Biochemist: The target is a polyhydroxyalkanoic acid system protein, with the sequence: MAETVKVDIPHKLTREAARQRINEGFDRIRSEATGGMLKFEDQWSGDHLDFRAGMLGQRIVGRLDILDDHVHVELDLPGFLASLANKVTGKIRSEGTLLLDSKKA

The starting minibinder is: HSMKEIRRMKKRIDKVFEEFKGDPNISAKELRKFIKDVKKFVKVLEEAIEIMGEKDRKIAKKWLGQYELAVFVLKSILDDLEN

Co-folded model of the target and the binder:
């Protein structure tokens, strides 16, 4: 029983600036993953990012699109994590809002 | 740890996950304790896998992946609660 989390995060940046901020945010996740068994992979295609995190055949799969005034994020949670969907939604919204804050230019 | 003990530990952890589903007001302290318990179970699985027979090892490796990923997600949630 998988569950897809969907979050829209407003921004006032250019698409290029938003992309750079998002990529910097993922740098931290990549760094944290290197020290453990968690494998993180991501691939940009224009303003679209596909990403996945997991280990030993268990994966969280996600994607995001950068639009002119917001970023749309989708995250597929495996069934054993579905009970955390609401808290994960809150985390994504909170982190995305901080990451895309135009005052931090 | 024997497979019987490992299954008992797993049942206790899984019960707490079910309690999270029904309780929106989990405190940071409760979550921190739960993360510590899950990490301890992950360590028990890692050590047991090295000495298990093939059938039990396959099961334990699946659990290891699940609970390692769960620790990552729970830590992310904890960071949100503490800030």
């Amino acid at each position: 029983m998988a569950e897809t989390v969907k979050v829209d995060i407003p921004h006032k940046l250019t698409r290029e600036a938003a992309r750079q901020r998002i990529n910097e945010g993922f740098d931290r996740i990549r760094s944290e993953a290197t020290g453990g068994m968690l494998k993180f992979e991501d691939q940009w295609s224009g303003d679209h990012l596909d990403f996945r995190a997991g280990m030993l055949g268990q994966r969280i799969v996600g994607r995001l699109d950068i639009l002119d005034d917001h970023v749309h994020v989708e995250l597929d949670l495996p069934g054993f994590l579905a009970s955390l969907a609401n808290k994960v939604t809150g985390k994504i919204r909170s982190e995305g809002t901080l990451l895309l804050d135009s005052k931090k230019a | 740890h024997s497979m019987k003990e490992i299954r008992r530990m797993k049942k206790r952890i899984d019960k707490v996950f079910e309690e999270f589903k029904g309780d929106p007001n989990i405190s940071a302290k409760e979550l921190r304790k739960f993360i510590k318990d899950v990490k301890k179970f992950v360590k028990v699985l890692e050590e047991a896998i090295e000495i298990m027979g093939e059938k039990d090892r396959k099961i334990a490796k699946k659990w290891l992946g699940q609970y390692e990923l769960a620790v990552f997600v729970l830590k992310s949630i904890l960071d949100d609660l503490e800030n």

Structural biologist: All structures and binding effects here are computed predictions, not experimental measurements.

Biochemist: The first variant changes the binder's aspartate 23 to lysine and isoleucine 77 to tryptophan. What happens?

Structural biologist: Asp23, in a loop, grazes target Lys87, while Ile77 on helix 3 rests against target Leu84 and Lys87. Predicted affinity decreases. No reliable bound arrangement emerges, so there are no new contacts to interpret, and the starting design remains the incumbent.

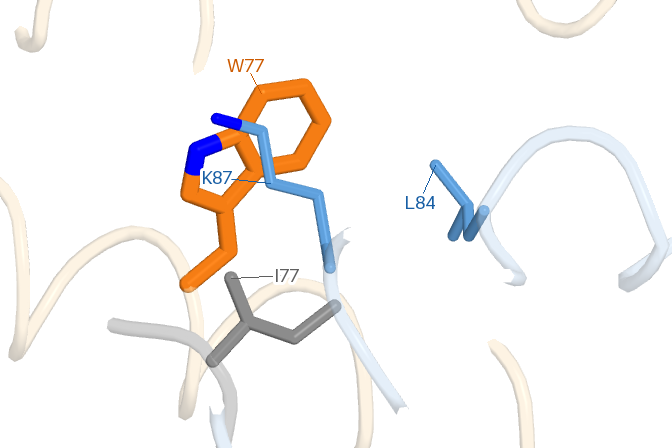
Isoleucine 77 to tryptophan beside target Leu84 and Lys87, with the old side chain gray, the new one orange and target residues blue. Dashes in these pictures mark polar contacts in a single prediction; the description keeps to bonds found in a majority of the models.

Biochemist: What about phenylalanine 20 to isoleucine with lysine 21 to glycine?

Structural biologist: Both sit on helix 1, Phe20 against target Leu84 and Lys21 against target Ser83. Predicted affinity increases greatly, making this the incumbent. Both new residues hydrogen-bond through their backbones to target Lys87. Smaller side chains may let the main chain approach that lysine, though neither replacement can be credited alone.

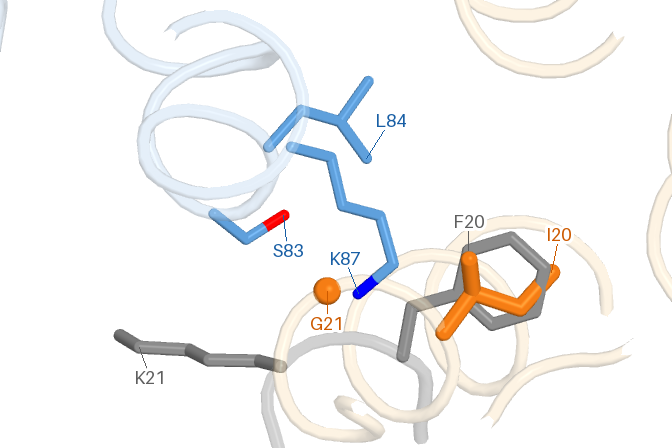
Phenylalanine 20 to isoleucine and lysine 21 to glycine, with target Ser83, Leu84 and Lys87.

Biochemist: And leucine 69 to glutamine?

Structural biologist: Leu69, on helix 3, nestles among target Gln58, Arg59, Ile60, Phe80 and Leu81. There is a large decrease in predicted affinity. Gln69 keeps only the Ile60 contact, and binder Gly21 loses its bond to target Lys87. A polar amide probably suits this largely greasy patch poorly.

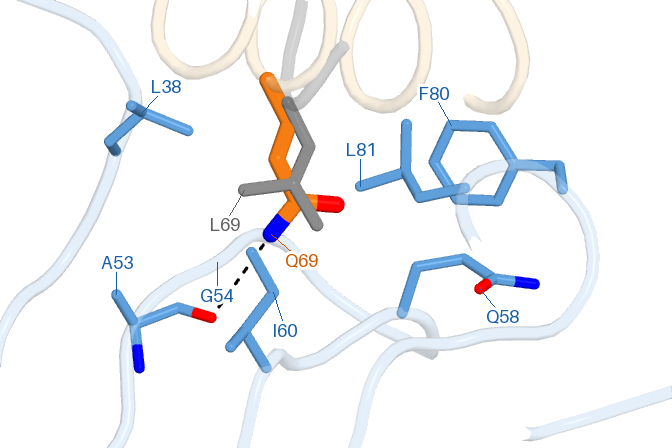
Leucine 69 to glutamine among target Gln58, Ile60, Phe80 and Leu81.

Biochemist: How does aspartate 79 to tryptophan fare?

Structural biologist: Asp79, on helix 3, forms a salt bridge with target Lys91. Predicted affinity decreases. The tryptophan only brushes target Arg28, and although binder Ser76 gains packing and a hydrogen bond with Lys91, these apparently cannot make up for the lost charge pair.

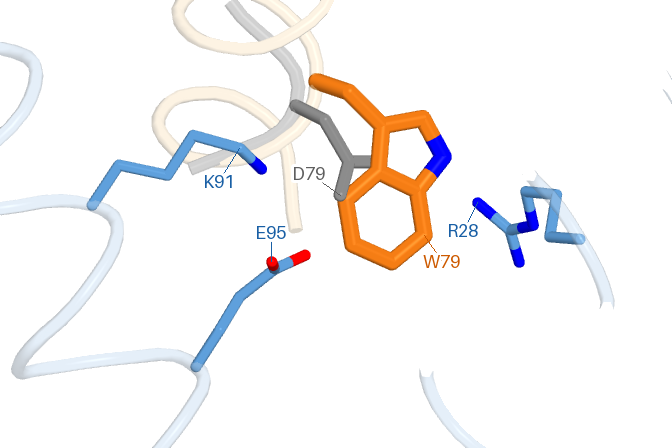
Aspartate 79 to tryptophan near target Arg28, Lys91 and Glu95.

Biochemist: What comes of isoleucine 20 to tyrosine plus leucine 69 to methionine?

Structural biologist: Ile20 bonds through its backbone to target Lys87, and Leu69 occupies the patch around target Ile60. Together, the replacements decrease predicted affinity. Tyr20 keeps the bond and lies against target Leu84 and Lys87, while Met69 trades target Arg59 and Leu81 for Gly54 and Met55. Binder Ile77 leaves Leu84, and binder Asp80 nears the like-charged target Glu95. Altered packing or repulsion could be responsible.

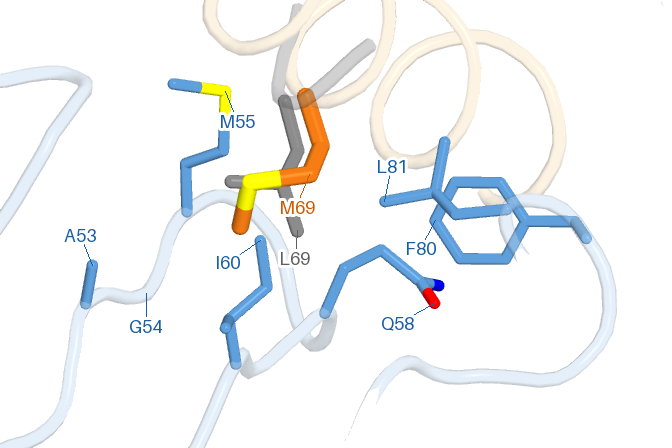
Leucine 69 to methionine among target Gly54, Met55, Gln58, Ile60, Phe80 and Leu81.

Biochemist: Take glycine 21 to asparagine with lysine 61 to tyrosine.

Structural biologist: Gly21 has its backbone bond to target Lys87, and Lys61, on helix 3, skims target Leu56. Predicted affinity decreases sharply. Asn21 hydrogen-bonds to the target backbone at Ser83, Ala85, Asn86 and Lys87, while Tyr61 finds no lasting partner. Again binder Ile77 loses target Leu84 and binder Asp80 approaches target Glu95, so the new bonds may come at the expense of the fit along helix 3.

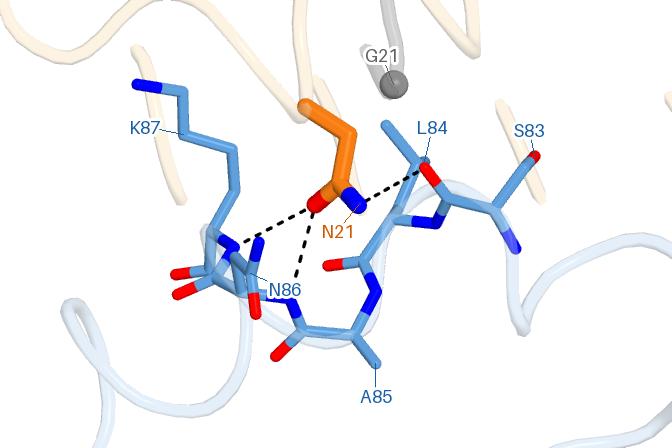
Glycine 21 to asparagine beside the target stretch from Ser83 to Lys87.

Biochemist: What does leucine 69 to serine do?

Structural biologist: It removes the side chain lying against target Gln58, Arg59, Ile60, Phe80 and Leu81. Predicted affinity decreases greatly, and the binder cannot be placed with confidence. Taken with the glutamine variant, this suggests the position needs hydrophobic bulk.

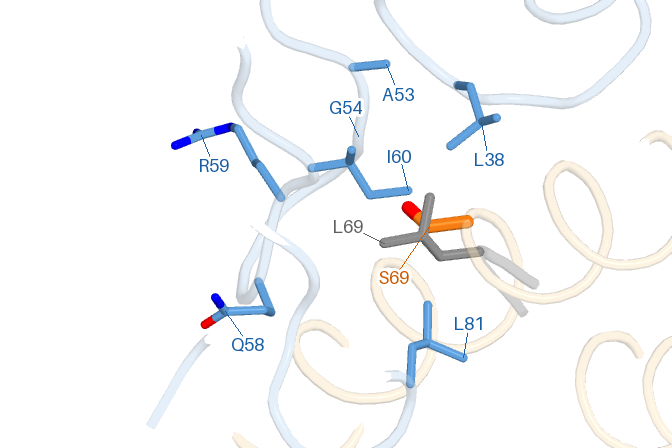
Leucine 69 to serine among target Gln58, Arg59, Ile60 and Leu81.

Biochemist: And leucine 64 to tryptophan?

Structural biologist: Leu64, on helix 3, leans on target Leu56. Predicted affinity is essentially unchanged, so the incumbent stays. Trp64 reaches target Met55 as well as Leu56, while binder Gly21 loses its bond to target Lys87. These changes may offset each other, or both may matter little.

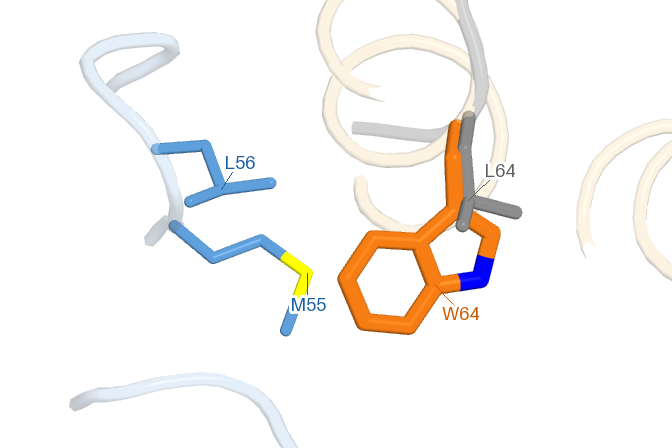
Leucine 64 to tryptophan beside target Met55 and Leu56.

Biochemist: How about aspartate 23 to asparagine with isoleucine 77 to tryptophan?

Structural biologist: In the incumbent, Asp23 makes a backbone hydrogen bond to target Lys87, and Ile77 contacts target Leu84 and Lys87. A large decrease in predicted affinity follows. Trp77 keeps those partners, but the binder shifts, and its residues 20, 21 and 23 all lose their bonds to Lys87. The bulky ring may displace the binder, although neither variant containing Trp77 tests it alone.

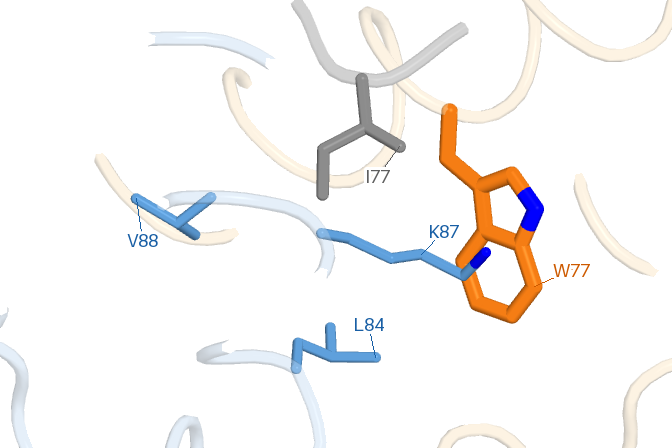
Isoleucine 77 to tryptophan near target Leu84, Lys87 and Val88.

Biochemist: What is the effect of lysine 62 to asparagine?

Structural biologist: Lys62, on helix 3, has only glancing contact with target Gln58. Predicted affinity holds about level, and the replacement is not kept. Asn62 hydrogen-bonds to Gln58, but such a bond may do little more than replace one to water.

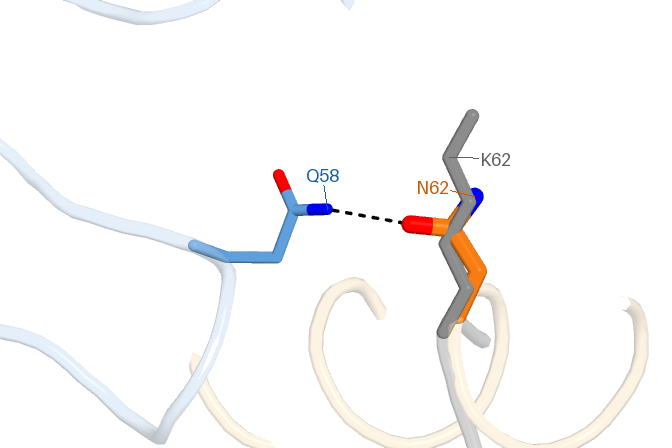
Lysine 62 to asparagine beside target Gln58.

Biochemist: And phenylalanine 17 to proline with aspartate 80 to glutamate?

Structural biologist: Phe17, on helix 1, touches target Leu81 and Leu84. Asp80, on helix 3, lies against target Lys91 and hydrogen-bonds to target Ser94. Predicted affinity decreases. Glu80 preserves those contacts, while Pro17 keeps Leu84 and adds a backbone bond to target Ser83. However, binder Leu69 loses target Phe80 and Leu81. Proline may distort helix 1 and disturb the neighboring packing.

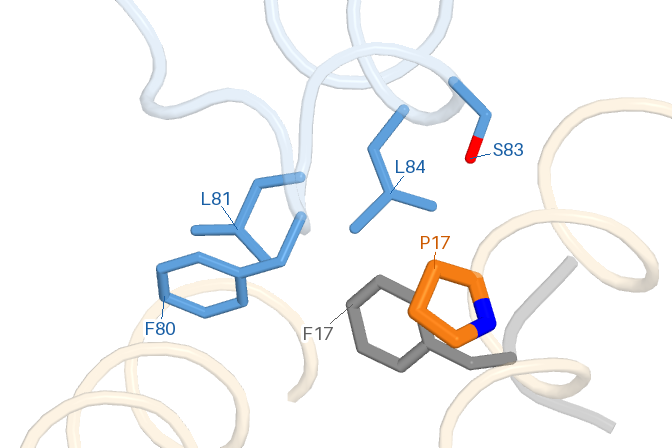
Phenylalanine 17 to proline near target Phe80, Leu81, Ser83 and Leu84.

Biochemist: What about phenylalanine 72 to tryptophan and valine 73 to tryptophan?

Structural biologist: Both are on helix 3, where Phe72 meets target Leu38 and Val73 lightly touches target Ile60, Leu81, Leu84 and Val88. Predicted affinity decreases steeply, with no dependable model of the complex. Adjacent tryptophans probably overfill the space, but their separate effects are unknown.

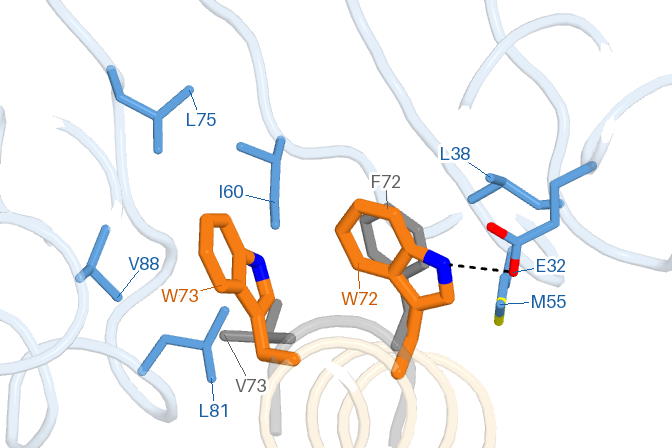
Phenylalanine 72 to tryptophan and valine 73 to tryptophan, with target Leu38, Ile60, Leu81 and Val88.

Biochemist: Consider phenylalanine 17 to asparagine with glutamate 68 to serine.

Structural biologist: Phe17 rests on target Leu81 and Leu84, and Glu68, on helix 3, on target Met55. Predicted affinity increases, and both replacements join the incumbent. Asn17 hydrogen-bonds to the backbone of target Phe80 and engages target Ser83 through both side chain and backbone. Ser68 only grazes target Met55 and Leu56, and binder Gly21 loses its bond to target Lys87. The new hydrogen bonds plausibly explain the gain, though removing the glutamate could contribute.

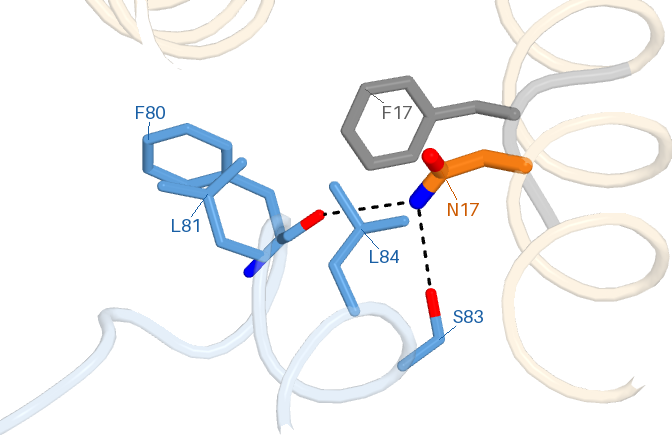
Phenylalanine 17 to asparagine near target Phe80, Leu81, Ser83 and Leu84.

Biochemist: What happens with isoleucine 49 to valine?

Structural biologist: Ile49, on helix 2, has no persistent contact with the target. Predicted affinity stays about the same, so isoleucine remains. Valine also lacks a target partner. Binder Gly21 regains its bond to target Lys87, which suggests that this particular bond counts for little.

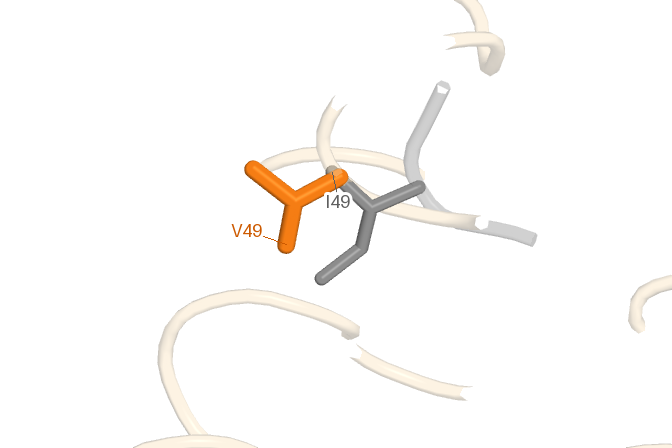
Isoleucine 49 to valine, with no target residue close enough to draw.

Biochemist: And isoleucine 20 to lysine with leucine 74 to valine?

Structural biologist: Ile20 touches target Lys87 and bonds to it through the backbone, while Leu74, on helix 3, sits against target Leu84. This pair greatly decreases predicted affinity and leaves the binder's placement uncertain. Lys20 might repel Lys87, and the shorter valine might fall short of Leu84.

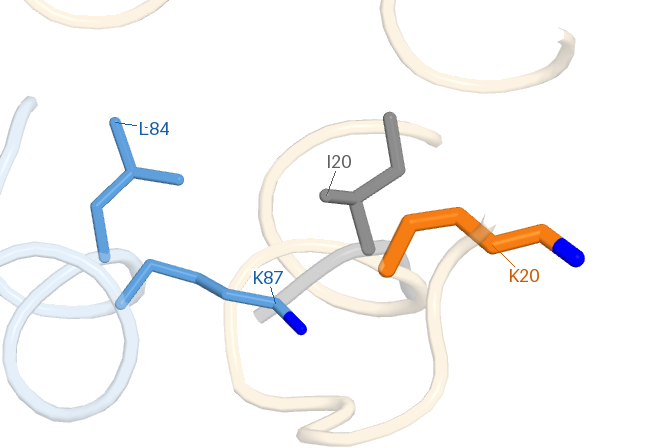
Isoleucine 20 to lysine beside target Leu84 and Lys87.

Biochemist: How does alanine 70 to glycine compare?

Structural biologist: Ala70, on helix 3, just reaches target Phe80 and Leu81. Predicted affinity decreases. Gly70 still brushes both, but Phe80 exchanges binder Gln66 and Leu69 for binder Ile13, Asn17 and Phe34, and Asn17 loses its side-chain bond to target Ser83. Glycine may loosen the helix and allow this rearrangement.

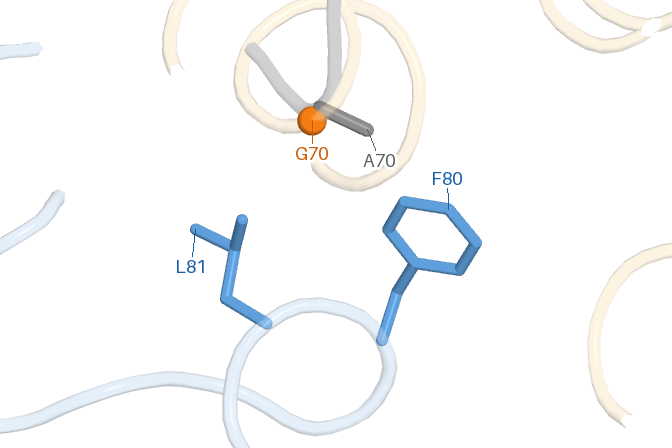
Alanine 70 to glycine beside target Phe80 and Leu81.

Biochemist: What about aspartate 79 to glutamate?

Structural biologist: Asp79 pairs with the positive charge of target Lys91. Predicted affinity scarcely moves, and the incumbent stands. Glu79 bridges to target Arg28 as well as Lys91, a gain perhaps offset by the cost of restraining a longer side chain.

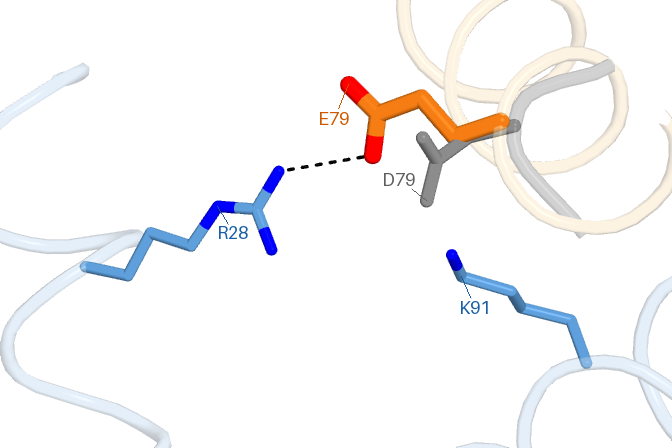
Aspartate 79 to glutamate near target Arg28 and Lys91.

Biochemist: And asparagine 17 to glutamine?

Structural biologist: Asn17 hydrogen-bonds to target Ser83 and the backbone of target Phe80. Predicted affinity increases, giving a new incumbent. Gln17 retains the side-chain bonds, gives up its own backbone bond to Ser83, and settles against target Leu84. Its extra methylene probably lets it combine polar bonding with some of the packing that phenylalanine offers.

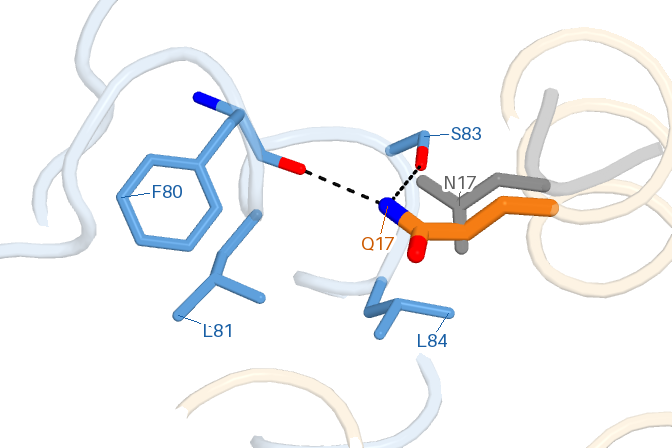
Asparagine 17 to glutamine near target Phe80, Leu81, Ser83 and Leu84.

Biochemist: Which design is best overall?

Structural biologist: That latest incumbent, with a confidently modelled interface and predicted affinity far above the start. Its net replacements are phenylalanine 17 to glutamine, phenylalanine 20 to isoleucine, lysine 21 to glycine and glutamate 68 to serine.

Its sequence is: HSMKEIRRMKKRIDKVQEEIGGDPNISAKELRKFIKDVKKFVKVLEEAIEIMGEKDRKIAKKWLGQYSLAVFVLKSILDDLEN

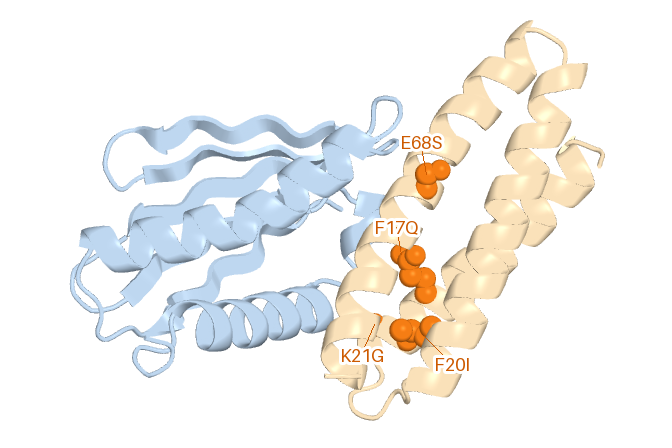
The final complex, with the target pale blue, the binder pale orange and side chains that differ from the start as orange spheres.

Biochemist: So what does this target want from a binder?

Structural biologist: The predictions favor a hydrophobic face on helix 3. Leu69, against target Ile60 and Phe80, has the clearest support. Alongside it, Leu64 meets target Leu56, Phe72 meets target Leu38 and Met55, and Leu74 and Ile77 cover target Leu84. Further along, either acidic side chain at binder position 79 suits target Lys91, while binder Asp80 bonds to target Ser94.

On helix 1, they favor an amide at position 17, preferably glutamine, to reach target Phe80, Ser83 and Leu84. They also favor Ile20 with Gly21, in an arrangement where the binder backbone at positions 20 and 23 bonds to target Lys87.

They disfavor polar residues at binder position 69, glycine at 70 and tryptophan at 79. Proline at 17, lysine at 20, asparagine at 21 and tryptophans at 72, 73 or 77 also look risky, though that evidence comes only from paired replacements. Extra contacts at 62, 64 and 79 leave predicted affinity about level, so preserving the central fit appears to matter more than extending it.